# Reading a nanobody interface on an Actinophytocola phosphohydrolase

The target was a phosphohydrolase from Actinophytocola, possibly a single domain of the full protein, and the binder was a 126-residue nanobody. None of these nanobodies was made or assayed, so every structure and binding outcome is a prediction.

Target sequence: MRTFTLDDAIQLARRAHEGQLDKSGRPYIAHPLRVMGGVTGTHQRMTAVLHDVVEDTDVTLDDLARLGCPPEVLAAVAAISKEPDEPQQRYLDRVKANPIALAVKRADIADNMSADRMGRLDDATQERLRRKYHEALRHLDGQPSSS

Starting nanobody: DVQLVESGGGLVQAGGSLRVSCAASGRPSSPHAMGWFRQAPGKEREFVAAIKRYRGRTYYADSVKGRFTISRDSAKNTVYLQMNSLKPEDTAVYYCAAENTIGSDDDLYESDVTYWGQGTQVTVSS

A model of the two together, with the target as the first chain:
């Protein structure tokens, strides 16, 4: 079984996101690459660069497993990939329970809230997204779920 | 450029059902997301439902969950909105929308829309 490397993860993400654009018309791959730069360690970086691959491309968790993706990275990508009709609280609980996914999700939110990203949006959209992301960070930072 | 053509609007009794459709043509013929917004007289246009190109993921406004179903026929590049248990407050012009870009949101927001259809009127009578 050949070893799946960080370079393999990067090249897979580049191929999977090829031709996809962000809201500013720039290559979407730049976002996963920036998120990778915001985390540490090989498994966090693999997870970061792959974090939208299952959600936004034809690549599946089974595809990643067949390529030799480490089980810890597979579990983290699964945790950070939102499922259809999933309530936000349930999704964030799943992310919080996986230490790799949690670290990657914090970096993901930081990139989404960056001045460059936010500055391209109208004021109403910025306010909505800031509220969304602040609520998400509050949940991830240990605010207990309602009982 | 993408052209979006809606059809299927009309008048229906409260409690009834209606299916609207939106055919996409042009380039790209398979947008990253397609969906529906609606605008009632005197109100802002609001999100109704969206379907993502990948993994068939669907998203709904709270006001329509359980009553409306969005689906896609990829062979025809057509998106459908099946509207059941219709209420007078569902009366609106329904706009097909397409997004060619990836956002960080689950929903399709108006600022994310790249192409709009002309709209189709849905009227729900008491």
């Amino acid at each position: 079984m050949r070893t799946f490397t960080l370079d393999d993860a990067i090249q897979l993400a580049r191929r999977a996101h090829e031709g996809q654009l962000d809201k500013s018309g720039r290559p979407y791959i730049a976002h996963p690459l920036r998120v990778m730069g915001g985390v540490t360690g090989t498994h966090q970086r693999m997870t970061a660069v792959l974090h939208d691959v299952v959600e936004d491309t034809d690549v599946t968790l089974d595809d990643l497993a067949r390529l030799g993706c480490p089980p810890e990275v597979l579990a983290a990508v699964a945790a950070i990939s939102k499922e259809p009709d999933e309530p936000q609280q349930r999704y964030l609980d799943r992310v919080k329970a996986n230490p790799i996914a949690l670290a990657v999700k914090r970096a993901d939110i930081a990139d989404n809230m960056s001045a460059d990203r936010m500055g391209r949006l109208d004021d109403a959209t910025q306010e909505r997204l800031r509220r969304k992301y602040h609520e998400a960070l509050r949940h991830l930072d240990g605010q207990p779920s309602s009982s | 450029d993408v052209q979006l053509v809606e059809s299927g609007g009309g008048l229906v009794q409260a409690g009834g059902s209606l299916r609207v459709s939106c055919a996409a043509s042009g380039r790209p013929s398979s947008p990253h997301a397609m969906g529906w917004f609606r605008q009632a007289p005197g109100k802002e246009r609001e999100f109704v439902a969206a379907i993502k190109r990948y993994r068939g993921r669907t998203y709904y406004a709270d006001s329509v969950k359980g009553r409306f179903t969005i689906s896609r026929d990829s062979a025809k590049n057509t998106v459908y909105l099946q509207m059941n248990s219709l209420k007078p407050e569902d009366t609106a012009v329904y706009y097909c929308a397409a997004e060619n870009t990836i956002g960080s949101d689950d929903d399709l927001y108006e600022s994310d829309v790249t192409y709009w259809g002309q709209g189709t009127q849905v009227t729900v009578s008491s």

Residues are numbered consecutively along each chain, without an antibody numbering scheme.

The site on the target had three main parts. One loop ran from Gln20 to Lys23, with Tyr28 nearby. An acidic loop ran from Val54 to Asp58, close to Lys82 and Pro84. A helical face offered Asn112, Thr125, Leu129, Tyr133 and the positively charged Arg128 and Lys132.

The starting nanobody met the acidic loop with His32 of CDR1 and with Tyr54, Arg55 and Arg57 of CDR2. Its CDR3 reached from the Lys23 loop to the helical face, pairing aspartates with the target's basic side chains. Each mutant was built on the best design so far and compared with it.

## Y54W/D106K

Predicted binding was weaker with Y54W/D106K. In CDR2, Trp54 kept the tyrosine's packing against target Asp56, Thr57 and Asp58, reached Gln20 and hydrogen-bonded to the Asp56 backbone. In CDR3, Lys106 gave up a salt bridge to target Lys82 for bridges to Asp52 and Asp56 and a hydrogen bond to Tyr28. The new contacts looked attractive and did not explain the result. Both swaps were dropped.

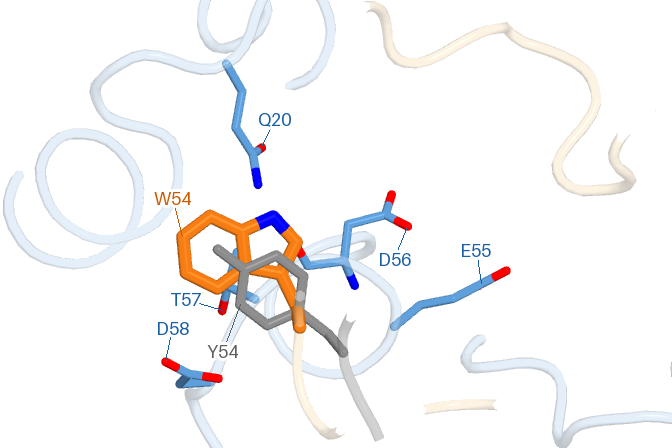
Y54W beside target Gln20 and Glu55 to Asp58, with the old side chain gray, the new one orange and target residues blue. In every panel, a dashed line is a polar contact in that particular model; some don't hold up in repeat predictions, and the text doesn't count them.

## D106I/S111T

The D106I/S111T mutant ranked worse. Binder Asp106 had paired with target Lys82, whereas isoleucine, which has no charge, only grazed Lys132. Ser111 had hydrogen-bonded to target Thr125, but threonine merely brushed Asp122. Removing Asp106 also ended its uneasy closeness to target Glu55, yet the lost polar contacts probably mattered more. The starting design stayed in place.

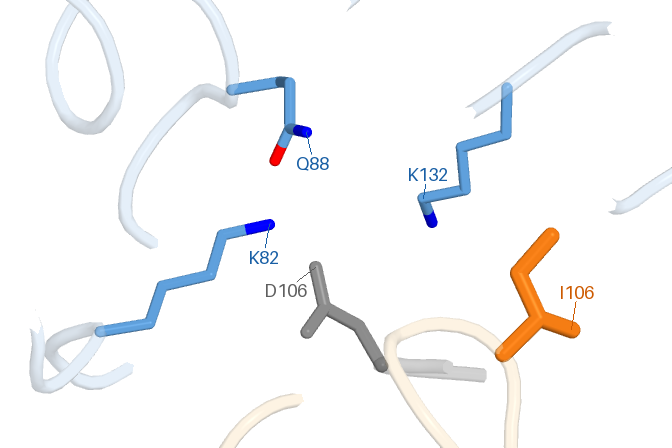
D106I with target Lys82, Gln88 and Lys132.

## I102V/D105E

The pair I102V/D105E was expected to enhance affinity. Valine, one carbon smaller than isoleucine, preserved the packing on target Gln20, Tyr28 and Asp56 and the backbone hydrogen bond to Leu21. Binder Asp105 had bridged target Arg128 and Lys132, while the longer glutamate bridged Arg128 and Lys23 and lay against Leu129.

Linking the loop to the helical face may have helped, although the two swaps were not tested separately. This mutant became the best design so far.

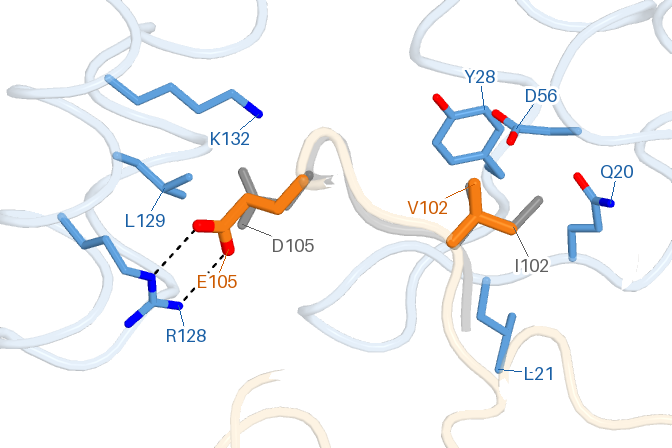
I102V/D105E among target Gln20, Leu21, Tyr28, Asp56, Arg128, Leu129 and Lys132.

## E99H/D112Q

E99H/D112Q was predicted to diminish binding sharply. In the best design so far, binder Glu99 and Asp112 each formed a salt bridge with target Lys23, and both swaps removed a negative charge. The mutant could not be placed on the target with confidence, so its contacts could not be read. Losing these partners for Lys23 together was a plausible cause, and neither swap was kept.

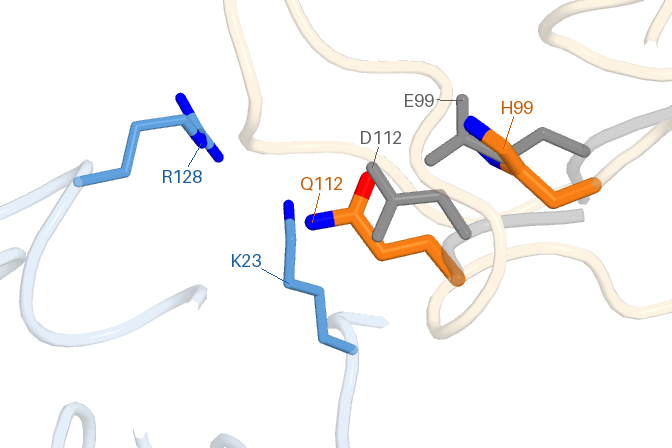
E99H/D112Q shown with target Lys23 and Arg128.

## V102E/E105Y/D112F

The triple mutant V102E/E105Y/D112F ranked far worse. Glu102 retained the backbone bond to target Leu21 but brought a negative charge close to Asp56. Tyr105 packed against Leu129 and Tyr133 and bonded to the Asn112 backbone, at the cost of salt bridges to Lys23 and Arg128. Phe112 rested on Lys23 and Leu121 with no charge to offer.

Binder Ser104 also lost its hydrogen bonds to target Lys132 and Tyr133. Aromatic packing and new hydrogen bonds apparently could not repay the disrupted charge pattern, and the mutant was discarded.

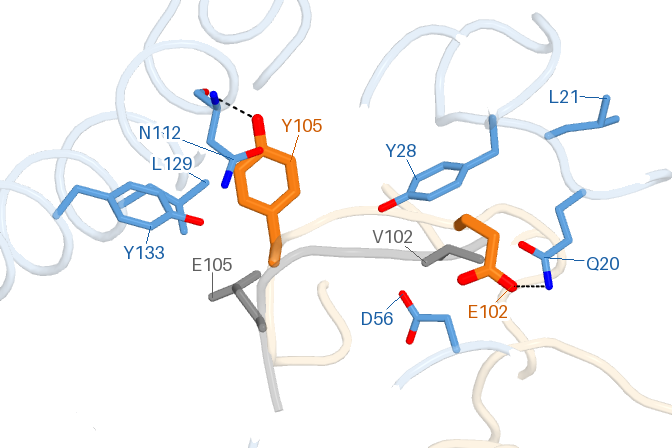
V102E and E105Y with target Gln20, Leu21, Tyr28, Asp56, Asn112, Leu129 and Tyr133.

## S104K/Y109Q/D112E

Combining S104K/Y109Q/D112E was expected to hurt. Binder Ser104 had hydrogen-bonded to target Tyr133 and, through its backbone, to Lys132. Lysine lost these bonds and packed on Asn112, bringing positive charge toward an already basic face. Gln109 made only a glancing contact with Arg128, where tyrosine had packed. Because Glu112 kept the Lys23 bridge, the other swaps were the likelier culprits. None was retained.

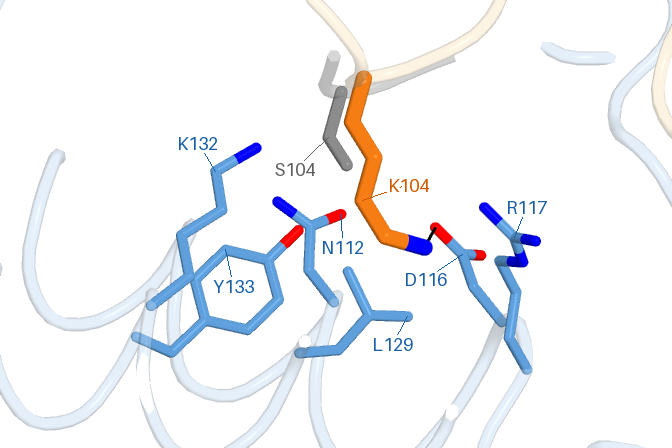
S104K near target Asn112, Arg117, Leu129, Lys132 and Tyr133.

## Y54N/G56Y

With Y54N/G56Y, predicted binding was much weaker. Binder Asn54 hydrogen-bonded to the backbone of target Val54 and Glu55 but surrendered the ring's packing along Asp56 to Asp58. The tyrosine replacing binder Gly56 found no lasting partner. Next door, binder Arg57 lost its salt bridge to target Asp56, suggesting that CDR2 as a whole sat less well. Both swaps were set aside.

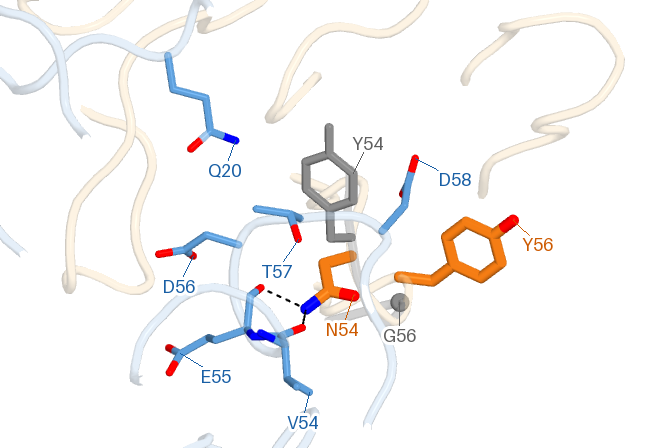
Y54N/G56Y with target Gln20 and the Val54 to Asp58 loop.

## R57G/Y109D

R57G/Y109D was expected to reduce affinity substantially. Binder Arg57 had bridged target Glu55 and Asp56 and packed on Glu83 and Pro84, while glycine left only a faint touch on Pro84. Asp109 gained a salt bridge to target Arg128, but binder Glu105 lost its own.

The nanobody also shifted on the target, forming new bridges to Glu83 and Asp85. These apparently did not compensate for the lost hold on the acidic loop, and the mutant was not kept.

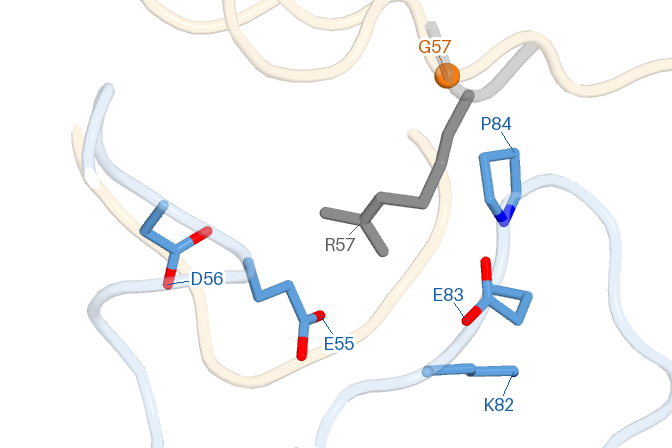
R57G facing target Glu55, Asp56, Lys82, Glu83 and Pro84.

## H32I/S104D/Y109P

The next mutant, H32I/S104D/Y109P, ranked worse. Ile32 gave up the histidine's packing on target Asp56 and scarcely reached Gln20, while Pro109 lost most of the tyrosine's contact with Arg128. Asp104 formed salt bridges with target Lys105 and Lys132, though the hydrogen bond to Tyr133 disappeared. Binder Arg57 also lost its Asp56 bridge. The losses may have outweighed the new charge pairs, and the best design so far was unchanged.

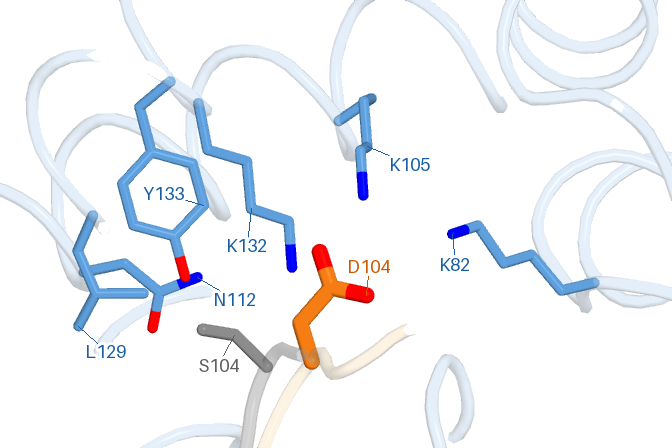
S104D with target Lys82, Lys105, Asn112, Leu129, Lys132 and Tyr133.

## G56Q/R57K/T101I

A large drop in binding was predicted for G56Q/R57K/T101I. Lys57 kept the bridge to target Glu55 and the packing on Pro84 but no longer engaged Asp56 or Glu83. Lysine's compact amine can span fewer partners than arginine's broad guanidinium group, which may have mattered here. Binder Gln56 made no stable contact. Ile101 packed on target Asp22 and Lys23 as threonine had, but binder Glu99 lost its Lys23 bridge. All three swaps were dropped.

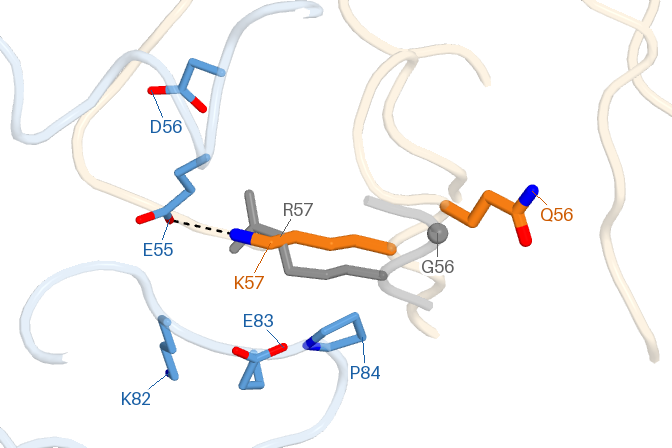
G56Q/R57K alongside target Glu55, Asp56, Lys82, Glu83 and Pro84.

## K52R/S104D/D107Q

K52R/S104D/D107Q was predicted to boost binding. Binder Asp104 kept the serine's hydrogen bonds to target Lys132 and Tyr133 and added a salt bridge with Lys132, a hydrogen bond to Asn112 and packing on Tyr133. It did so despite lying near the like charges of Glu55 and Asp108.

Binder positions 52 and 107 had no consistent target contact before or after, though indirect effects remained possible. S104D had also appeared in a mutant that ranked worse, a reminder that a group's outcome cannot be assigned to each member. All three swaps were carried forward.

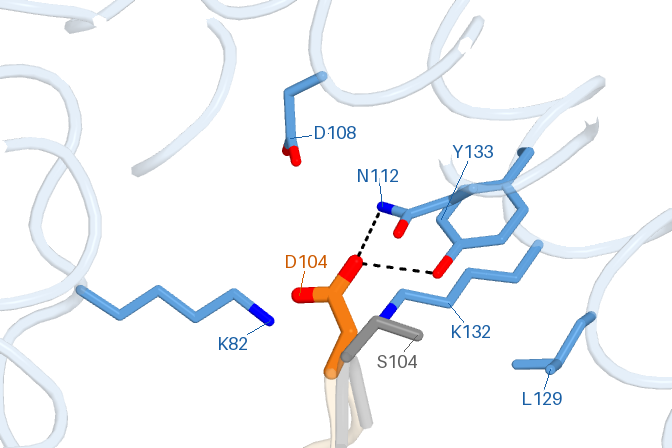
S104D surrounded by target Lys82, Asp108, Asn112, Leu129, Lys132 and Tyr133.

## Y54N/E99L/D112E

Affinity was expected to fall with Y54N/E99L/D112E. Binder Asn54 still touched target Asp56 and Thr57 and bonded to the Asp56 backbone, but it no longer covered Asp58. Binder Arg57 again lost its Asp56 bridge. Leu99 abandoned the pairing with Lys23, whereas Glu112 preserved the aspartate's bridges to Lys23 and Arg128. The contacts pointed toward positions 54 and 99 without separating them, and the mutant was left behind.

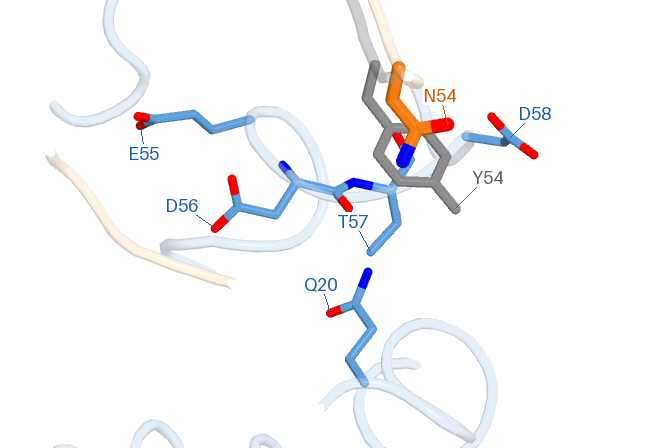
Y54N next to target Gln20 and Glu55 to Asp58.

## Y54V/D112V

Y54V/D112V ranked much worse. Binder Val54 packed on target Asp56 and Thr57 but fell short of Asp58, and the neighbouring Arg57 lost its bridge to Glu55. Val112 only skimmed Lys23 and Thr125, where aspartate had paired with Lys23 and Arg128. The mutant probably loosened the CDR2 and CDR3 contacts at once, and it was not retained.

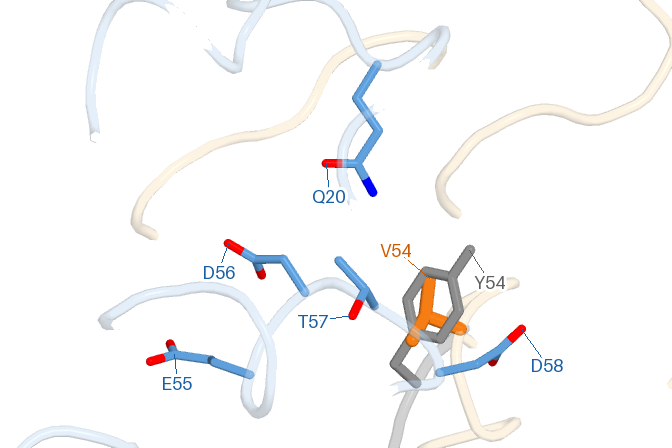
Y54V against target Gln20 and Glu55 to Asp58.

## H32F/T101S/G103S

Predicted binding was stronger with H32F/T101S/G103S. Phe32 packed on target Asp56 as histidine had. Ser101 stayed against Asp22 and Lys23 while letting go of Leu21. Binder Gly103 had hardly met Lys23, and serine supplied a hydrogen bond to it.

That bond was the clearest gain, though no mutant isolated it. The ranking improved even though binder Arg57 lost its Asp56 bridge and sat near the like charge of Lys82, and binder Thr58 lost a hydrogen bond to Asp85. This became the best design so far.

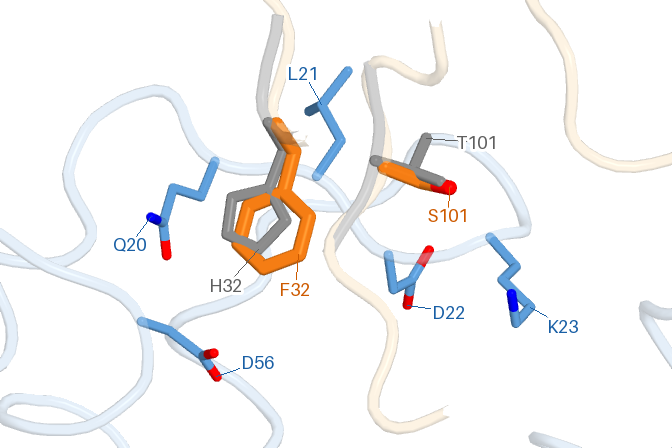
H32F and T101S with target Gln20 to Lys23 and Asp56.

## S101T/E105T

The swaps S101T/E105T were expected to reduce affinity. Restoring binder Thr101 recovered the packing on target Leu21. Thr105, short and neutral, touched Lys132 but lost the glutamate's bridges to Lys23 and Arg128 and its contact with Leu129. That loss was the more plausible explanation, and neither swap was kept.

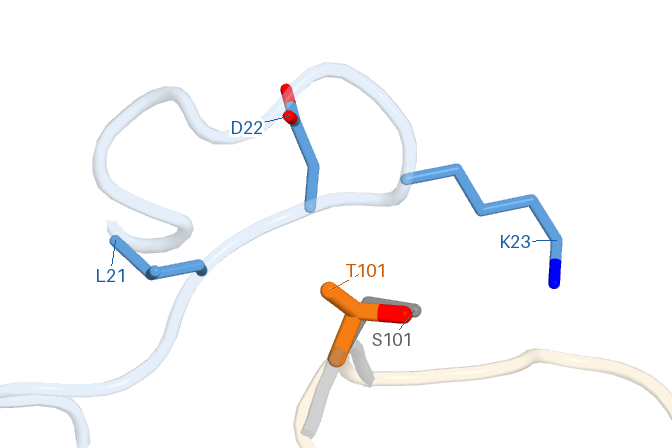
S101T beside target Leu21, Asp22 and Lys23.

## The final design

The best design overall carried H32F/K52R/T101S/I102V/G103S/S104D/D105E/D107Q. It ranked far better than the start, and its interface was predicted with confidence. In this model, binder Arg52 formed a salt bridge with target Asp56, a contact absent when the swap first appeared.

Final nanobody: DVQLVESGGGLVQAGGSLRVSCAASGRPSSPFAMGWFRQAPGKEREFVAAIRRYRGRTYYADSVKGRFTISRDSAKNTVYLQMNSLKPEDTAVYYCAAENSVSDEDQLYESDVTYWGQGTQVTVSS

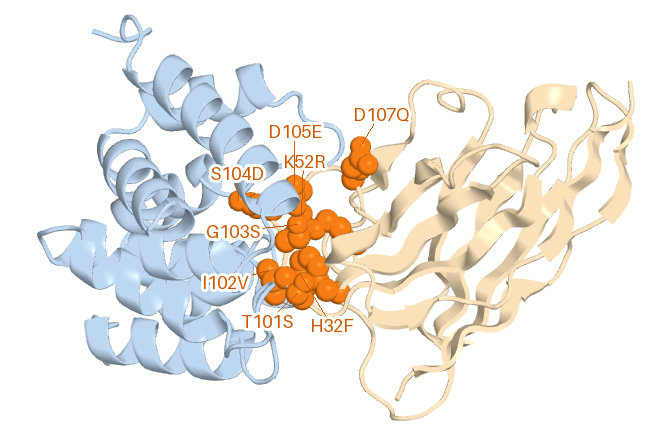
The final complex, with the target pale blue, the binder pale orange and side chains that differ from the start as orange spheres.

## What this target wants from a binder

The predictions favored an acidic CDR3 facing the target's basic residues. Binder Glu99, Glu105 and Asp112 gathered around target Lys23, supported by Ser103, with Glu105 and Asp112 also reaching Arg128. Binder Asp104 paired with Lys132, and Asp106 with Lys82. Every mutant that removed the negative charge at 99, 105, 106 or 112 ranked worse. Glutamate at 112 preserved the contacts but appeared only in mutants that ranked worse.

At the target's acidic loop, the predictions favored binder Arg57 beside Glu55, Tyr54 along Asp56 to Asp58, and a ring at position 32 against Asp56. Elsewhere they favored a small hydrophobic residue at binder position 102, with its backbone bonded to Leu21, and Tyr109 against Arg128.

The changes to avoid were trading salt bridges for hydrophobic bulk, placing an acid at 102 or a lysine at 104, and replacing Tyr54, Gly56, Arg57 or Tyr109. Every mutant combined several swaps, so these preferences are inferences from predicted patterns rather than effects of single residues.